Student: The target is a DUF3037 domain-containing protein from Intrasporangiaceae.

Target sequence: MTTLSHPYQYVVIRCVPRVDRGEFVNVAVVLHSQSADVLAIEAHVDEARLRCLHTNVDVDGVRAGLSTLADICAGRQGAGLPVLPTAGKRFGWISAPRSTVLQPGPLHGGVCSDPLVALTELTDAMVR

Starting nanobody, numbered sequentially: QVQLQESGGGLVQAGGSLRLSCAASGSNFRIKFMDWDRQAPGKQRELVATIDSGGNTNYADSVKGRFTISRDNAKNTVYLQMNSLKPEDTAVYYCNALVITDDDTLAHYWGQGTQVTVSS

In silico complex, binder last:
Amino acid sequence: MTTLSHPYQYVVIRCVPRVDRGEFVNVAVVLHSQSADVLAIEAHVDEARLRCLHTNVDVDGVRAGLSTLADICAGRQGAGLPVLPTAGKRFGWISAPRSTVLQPGPLHGGVCSDPLVALTELTDAMVR
Amino acid sequence: QVQLQESGGGLVQAGGSLRLSCAASGSNFRIKFMDWDRQAPGKQRELVATIDSGGNTNYADSVKGRFTISRDNAKNTVYLQMNSLKPEDTAVYYCNALVITDDDTLAHYWGQGTQVTVSS
Repeated sequence: MTTLSHPYQYVVIRCVPRVDRGEFVNVAVVLHSQSADVLAIEAHVDEARLRCLHTNVDVDGVRAGLSTLADICAGRQGAGLPVLPTAGKRFGWISAPRSTVLQPGPLHGGVCSDPLVALTELTDAMVR
Repeated sequence: QVQLQESGGGLVQAGGSLRLSCAASGSNFRIKFMDWDRQAPGKQRELVATIDSGGNTNYADSVKGRFTISRDNAKNTVYLQMNSLKPEDTAVYYCNALVITDDDTLAHYWGQGTQVTVSS
């Protein structure tokens, strides 16, 4: 067994169905580990919780926005996506404060042996 | 849970060809995209070829005209045809996918990789 210890950073992505009210539901985690060369998202959308905050929330729009964040994590190119060549720069863009329906929460960090396992555990704890 | 399995790697002489496959397996999932990355020793991972749900493709400049990505949606499989191989193409090739499961979970999956070695 060769196990390296990987520092990582993450943000929880919040859905704010009514930006003017500022109430939110956590919908994803984005995690970056430079040493493991991982930038990844895991998301879970609980439509009922979102509709409790705003009956008319555009859930398909939320799913599309999360898919856009996943494209950015992967480094895919396209219209409306940032042109940022390194995973660290893309994580910086994702984690920057915004006043949109999808907003990052505060930056957190940790150390793990497998960043994708850590991502799933964080998502289970914070989102589901 | 979704698993990705790469195959088709190996040793080939410069100028040769290989075809990589990546098959996704599991229950109750849909694939949003599947892509190929590679990582040479001591280098960062590089996105090599992408294919979206509409069939649109994109390639790294270093492989344009030599590599072709394609997919078979019925088999949840993506292929990378690598022609005119060069020693600098030597790397572990990973397939990666963005997947939606029936419980409305969106997640990245990565395969374990397949070694491609191009000798001069």

Tutor: All structures and binding effects here are computed rather than measured, and would need confirming by experiment.

Student: What does Phe33Trp/Thr105Ile do to the nanobody?

Tutor: It gives a predicted loss. In CDR1, Trp33 keeps phenylalanine's packing against the target's Ala74 and Arg76 and adds a hydrogen bond to Asp71. In CDR3, Ile105 lies against the target's Glu42, His44 and Arg128 but cannot make threonine's hydrogen bond to His44. Burying those polar groups without a partner may be costly, though either substitution could be responsible. The starting design remains the parent.

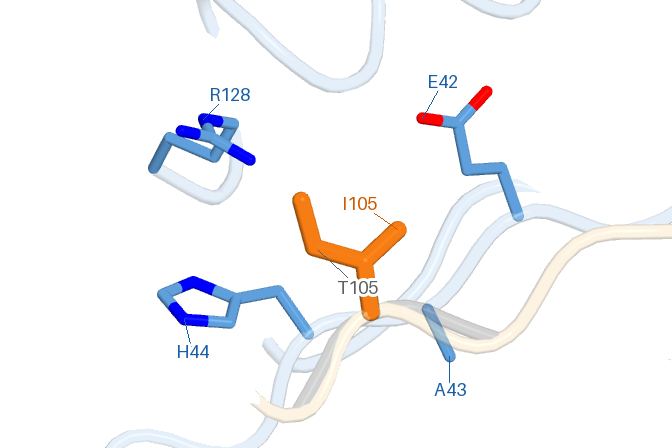
Thr105Ile near target Glu42, His44 and Arg128, with the old side chain gray, the new one orange and target residues blue. Here and below, any dashes link polar atoms that lie close in one sampled model; the text goes by what most predictions agree on, which may be fewer bonds.

Student: And Asp104Val/His108Met?

Tutor: That design is predicted to bind much more weakly, with no reliable placement on the target. In the parent's CDR3, Asp104 forms a salt bridge with the target's Arg63 and a backbone hydrogen bond with Val45, while His108 rests against Ala40 and Ile41. Valine cannot pair with a positive charge, a plausible cause, but the methionine may contribute too.

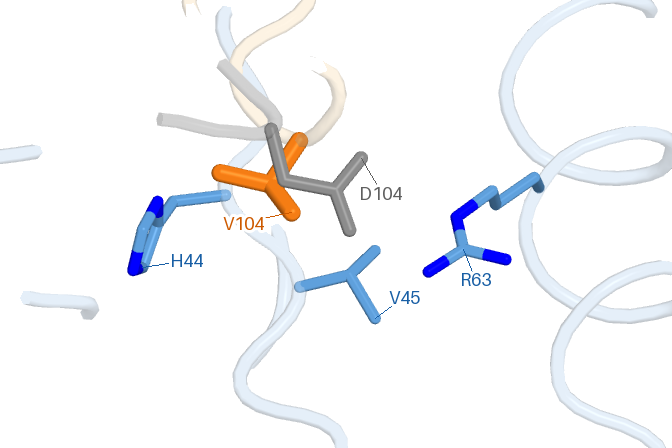
Asp104Val overlaid on the parent's pose, beside target His44, Val45 and Arg63.

Student: How does Phe33Leu/Asp52Phe fare?

Tutor: A large predicted loss, and the binding position becomes uncertain. Leucine takes away the flat ring that meets the target's Ala74 and Arg76. In CDR2, Asp52 only grazes Arg76, but phenylalanine replaces a nearby negative charge with bulk. Either could disturb the setting of that arginine.

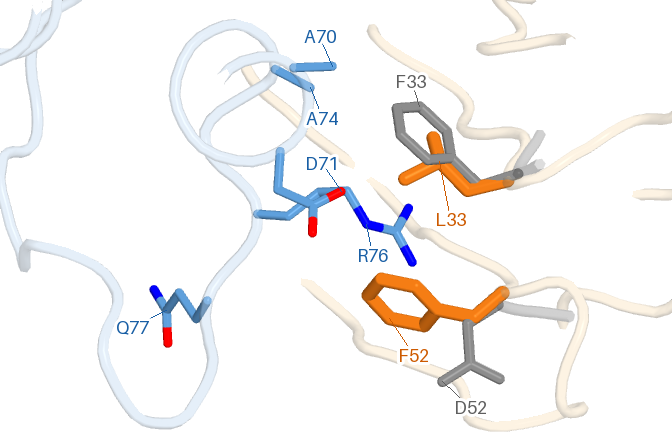
Phe33Leu/Asp52Phe overlaid on the parent's pose, near target Asp71, Ala74 and Arg76.

Student: What about Leu98Ala alone?

Tutor: This one is predicted to bind more tightly and becomes the parent. Leu98, in CDR3, leans on the target's helical Ala70, whereas alanine makes no lasting contact. Some packing by the binder's Thr105 and Leu106 also goes, but its Lys32 gains a hydrogen bond to the target's Ser67 and a salt bridge with Asp71. Trimming the leucine perhaps lets CDR1 settle against the helix.

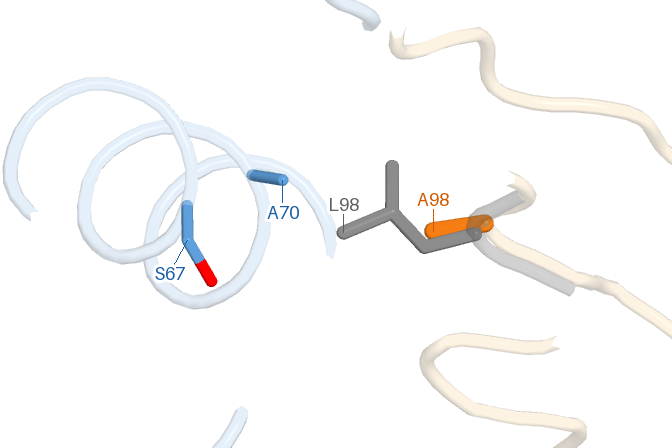
Leu98Ala beside target Ser67 and Ala70.

Student: What happens with Asp35Trp/Asp52Ala/Asp103Asn/Thr105Ile?

Tutor: Predicted binding falls sharply, and the nanobody docks differently. The parent's Asp35 and Asp103 form salt bridges with the target's Arg76 and Arg128, respectively, and Thr105 hydrogen bonds to His44 and Arg128. In the new arrangement, Trp35 meets the target's Thr120, Asn103 bonds to Ser67, Ile105 lies among Ile41, Glu42, Ala43 and Leu66, and Ala52 has no stable partner. Removing so many polar groups probably unseats the original arrangement.

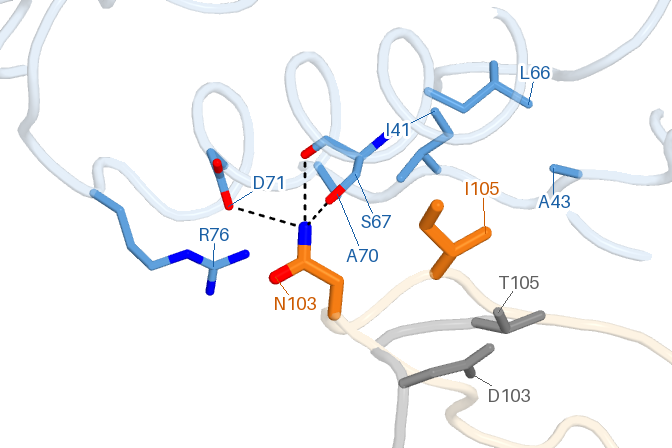
Thr105Ile/Asp103Asn with the parent overlaid on the new pose, near target Ile41, Ala43, Leu66 and Ser67.

Student: And Phe33Leu/Asp35Asn/Thr50Lys/Asp103Thr?

Tutor: The predicted loss is large, with no dependable complex. The parent's Phe33, Asp35 and Thr50 all touch the target's Arg76. This design removes the ring, neutralizes the acid and puts a positive lysine nearby, which could repel the arginine. Thr103 also gives up the charge that pairs with the target's Arg128. Their separate costs are unknown.

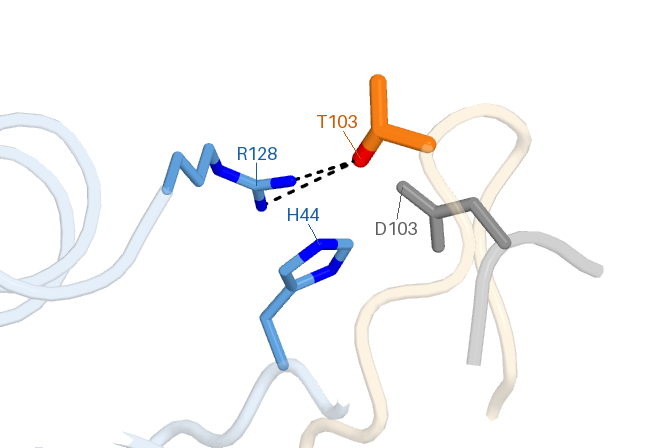
Asp103Thr beside target His44 and Arg128.

Student: What comes of Asp104Gln/His108Trp?

Tutor: It is expected to bind far more weakly, and no convincing pose emerges. Glutamine can hydrogen bond but lacks aspartate's charge for the target's Arg63. His108 in this parent fits against the target's Ala40 and Ala74, where tryptophan may be too large.

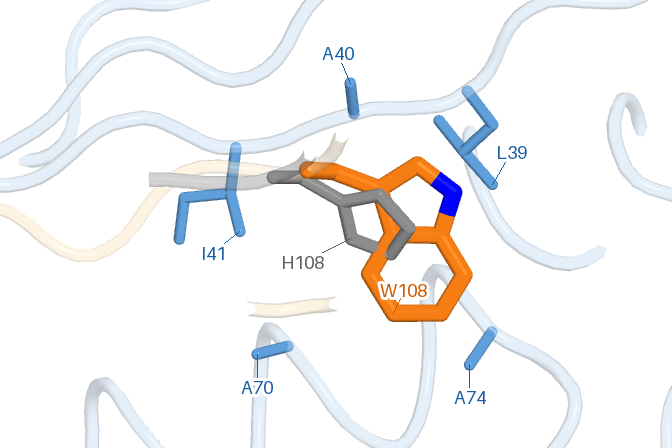
His108Trp among target Ala40, Ile41, Ala70 and Ala74.

Student: How about Lys32Arg/Phe33Trp/Asp35Leu/Asp104Asn?

Tutor: Another large predicted loss, without a trustworthy pose. Arg32 retains the charge that lysine offers the target's Asp71, and Trp33 remains aromatic beside Ala74 and Arg76, though both are bulkier. Leu35 and Asn104 cannot make the salt bridges to the target's Arg76 and Arg63. Those missing charges are likely suspects, but neither is isolated here.

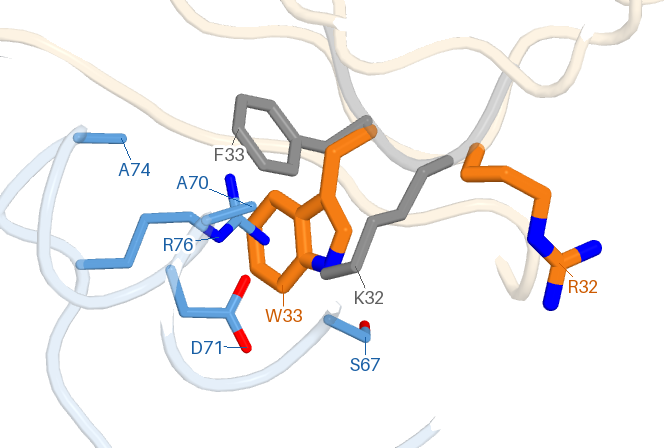
Phe33Trp/Lys32Arg overlaid on the parent's pose, near target Ser67, Asp71, Ala74 and Arg76.

Student: What does Ile51Thr/Asp103Thr/Thr105Ile/Leu106Thr do?

Tutor: It weakens predicted binding greatly and leaves the docking unresolved. Ile51 only brushes the target's Arg76. The CDR3 substitutions remove the groups through which Asp103 pairs with the target's Arg128 and Thr105 bonds to His44 and Arg128. Leu106 makes a backbone hydrogen bond with Ala43 on a target strand. Threonine could keep that in principle, but it is smaller and more polar.

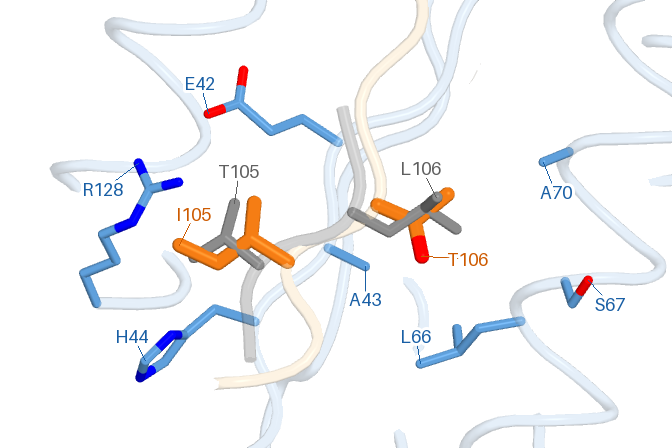
Thr105Ile/Leu106Thr near target Glu42, Ala43, His44, Leu66 and Arg128.

Student: And Lys32Asn/Asp52Asn/Asn58Ser/Leu106Val?

Tutor: Predicted binding is much weaker, again with no settled position. Asn32 cannot reproduce lysine's salt bridge with the target's Asp71. In CDR2, Asp52 and Asn58 make only glancing contact with the target's Arg76 and Gln77. Val106 stays hydrophobic, but its shorter, branched shape may fit less well beside the target's Ala43 and Leu66.

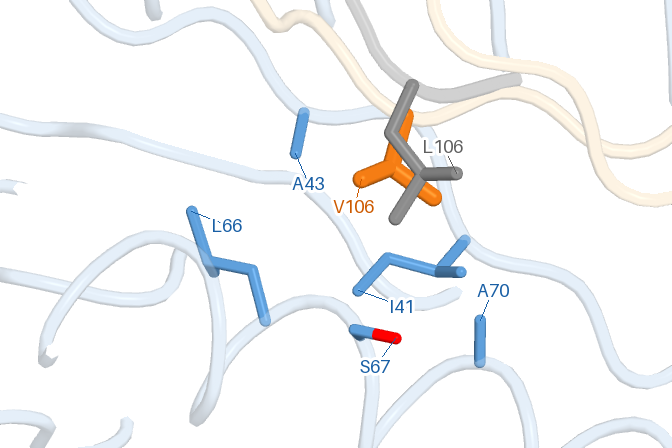
Leu106Val overlaid on the parent's pose, near target Ile41, Ala43 and Leu66.

Student: What about Asp104His by itself?

Tutor: That single substitution brings a large predicted loss. Histidine still touches the target's Arg63, but the salt bridge and the backbone bond with Val45 both disappear. Renewed packing of the binder's Thr105 against the target's Glu42 does not compensate. This suggests the negative charge matters, consistent with the designs containing valine, glutamine or asparagine here.

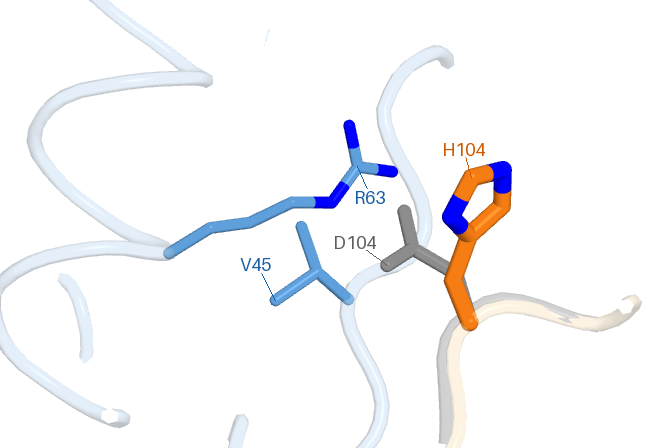
Asp104His beside target Val45 and Arg63.

Student: How does Phe33Tyr/Ala107Pro turn out?

Tutor: It is predicted to bind far more weakly, and its placement is unclear. Tyrosine adds a hydroxyl to the ring lying against the target's Ala74 and Arg76. Ala107 touches the target's Glu42, right beside the backbone pairing made by the binder's Leu106. Proline restricts the backbone and might distort that pairing, though the tyrosine cannot be cleared.

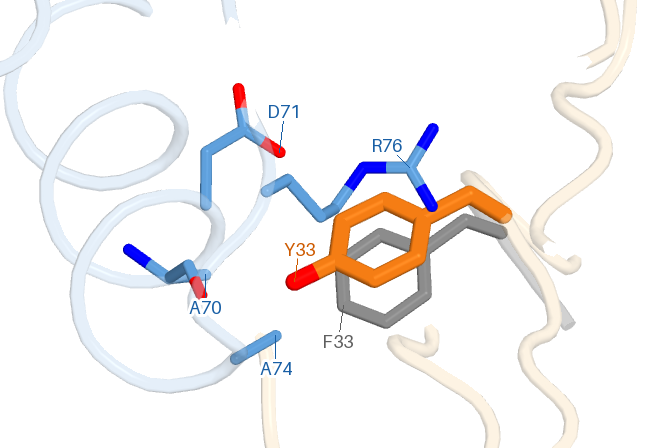
Phe33Tyr overlaid on the parent's pose, near target Asp71, Ala74 and Arg76.

Student: And Phe33Tyr/Asp104Gly/Thr105Arg/Ala107Tyr?

Tutor: The outcome is a large predicted loss with no credible pose. Gly104 abandons the salt bridge with the target's Arg63 and may loosen the loop. Arg105 puts a positive charge where threonine bonds to the target's His44 and Arg128. The tyrosines add bulk near the target's Arg76 and Glu42, but their effects cannot be separated from the rest.

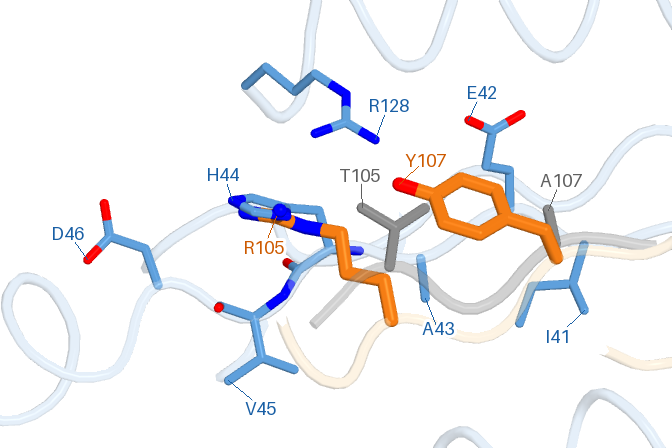
Thr105Arg/Ala107Tyr overlaid on the parent's pose, near target Glu42, His44 and Arg128.

Student: What does Thr101Ser/His108Asn give?

Tutor: A predicted gain, so both substitutions carry forward. Neither residue at 101 holds a target contact. Where His108 packs against the target's Ala40 and Ala74, Asn108 keeps Ala40 and hydrogen bonds to the backbone of Ile41 through both its main chain and its amide. That may extend CDR3's pairing with the strand, although the serine could also contribute. Elsewhere, the binder's framework Arg45 trades a backbone bond for a salt bridge with the target's Asp37. Its Asp104 loses the bond to Val45 but stays paired with Arg63.

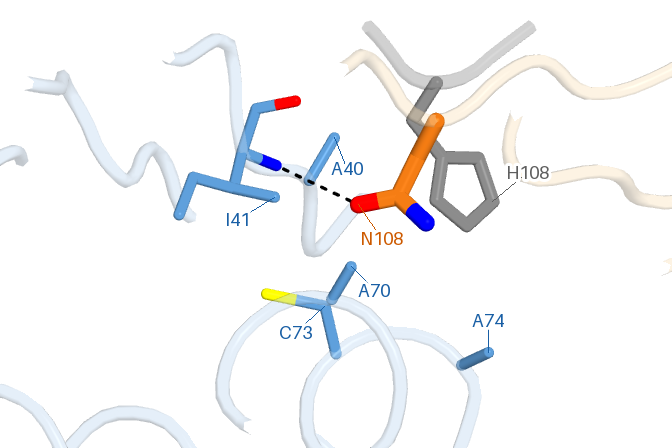
His108Asn among target Ala40, Ile41, Ala70 and Ala74.

Student: What about Ala107Arg?

Tutor: Predicted binding is essentially unchanged, so the parent stays. Arginine keeps alanine's packing on the target's Glu42, adds a salt bridge to it, and hydrogen bonds to Thr120 and the backbone of Leu116. Meanwhile, the binder's Asp103 loses its salt bridge with the target's Arg128, which may offset the additions.

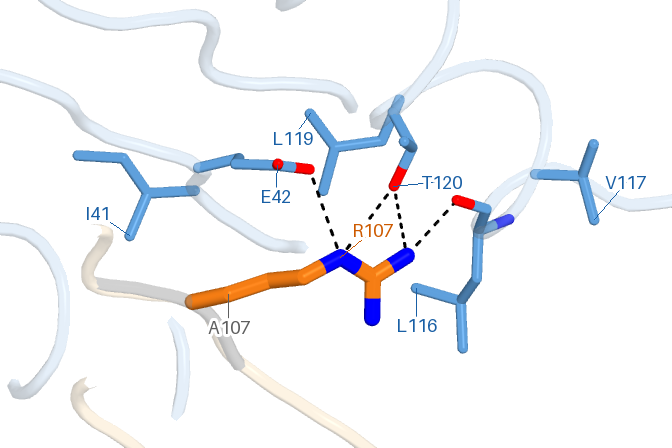
Ala107Arg near target Glu42, Leu116 and Thr120.

Student: And Asn28Asp/Thr57Ile/Val99Leu/Ala107Arg?

Tutor: This combination is predicted to bind more tightly and becomes the parent. Arg107 again reaches the target's Glu42, Leu116 and Thr120. Positions 28, 57 and 99, in CDR1, CDR2 and CDR3 respectively, make no persistent target contact before or after. Since arginine alone makes little difference, the others seem to help, perhaps by shaping the loops, but the contacts do not explain how.

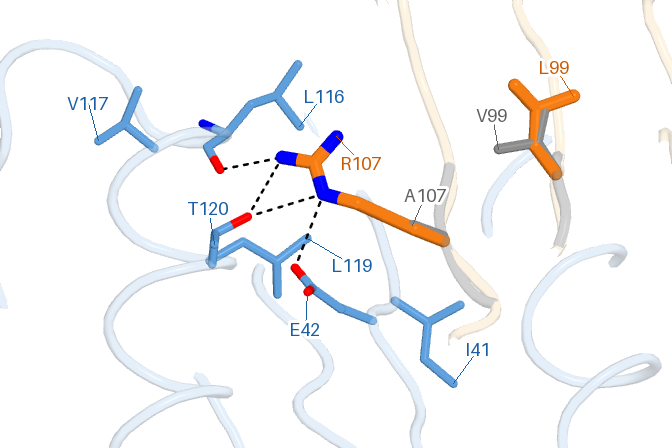
Ala107Arg/Val99Leu with target Glu42, Leu116 and Thr120.

Student: What does Phe33Asp/Arg107Lys do?

Tutor: It causes a large predicted loss. Asp33 forms a salt bridge with the target's Arg76, but gives up phenylalanine's packing on Ala74 and sits close to the negative Asp71, which probably repels it. Lys107 still touches the target's Glu42 and bonds to Thr120, yet loses arginine's salt bridge and its bond to Leu116. The binder's Arg45 also loses its salt bridge with the target's Asp37. Both substitutions may share the blame.

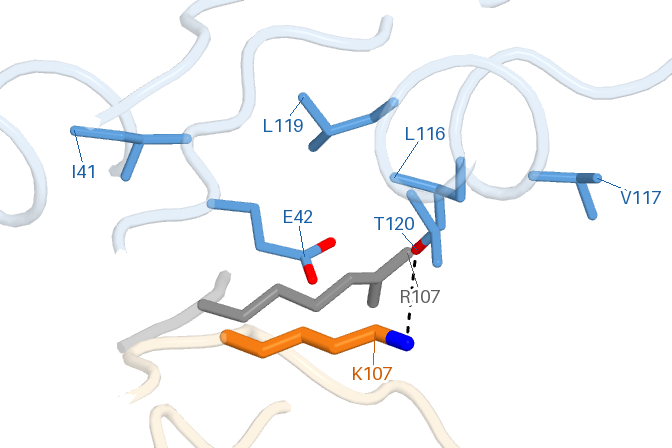
Arg107Lys near target Glu42, Leu116 and Thr120.

Student: Which design comes out best overall?

Tutor: The one carrying Asn28Asp/Thr57Ile/Leu98Ala/Val99Leu/Thr101Ser/Ala107Arg/His108Asn. It is predicted to bind much more tightly than the starting nanobody, with a confidently modelled interface.

Final sequence: QVQLQESGGGLVQAGGSLRLSCAASGSDFRIKFMDWDRQAPGKQRELVATIDSGGNINYADSVKGRFTISRDNAKNTVYLQMNSLKPEDTAVYYCNAALISDDDTLRNYWGQGTQVTVSS

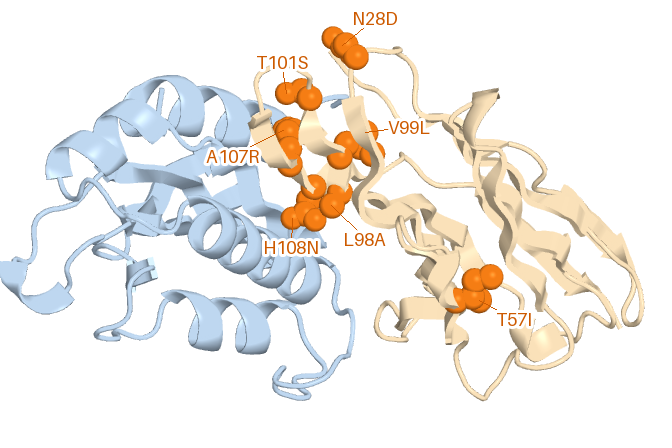
The final complex, with the target pale blue, the binder pale orange and side chains that differ from the start as orange spheres.

Student: So what does this target want from a binder?

Tutor: The predictions favor a CDR3 that runs along the target's strand from Ile41 to His44. They favor aspartate at binder position 104 for the target's Arg63, a hydrogen-bonding threonine at 105 for His44 and Arg128, and a hydrophobic leucine at 106 against Leu66 and Ala70. Asparagine at 108 suits the exposed backbone of Ile41. Arginine at 107 complements Glu42, though its benefit appears only in combination, and a small side chain is preferred at 98.

In CDR1, the favored pattern is Lys32 beside the target's Ser67, with the ring of Phe33 and the charge of Asp35 meeting Arg76. From the framework, Arg45 pairs with the target's Asp37 and Trp110 packs against Leu116.

The clearest thing to avoid is replacing Asp104. The predictions also discourage removing the acids at 35 and 103, replacing Phe33, or putting isoleucine at 105, proline at 107 or tryptophan at 108, though those warnings all come from combined substitutions.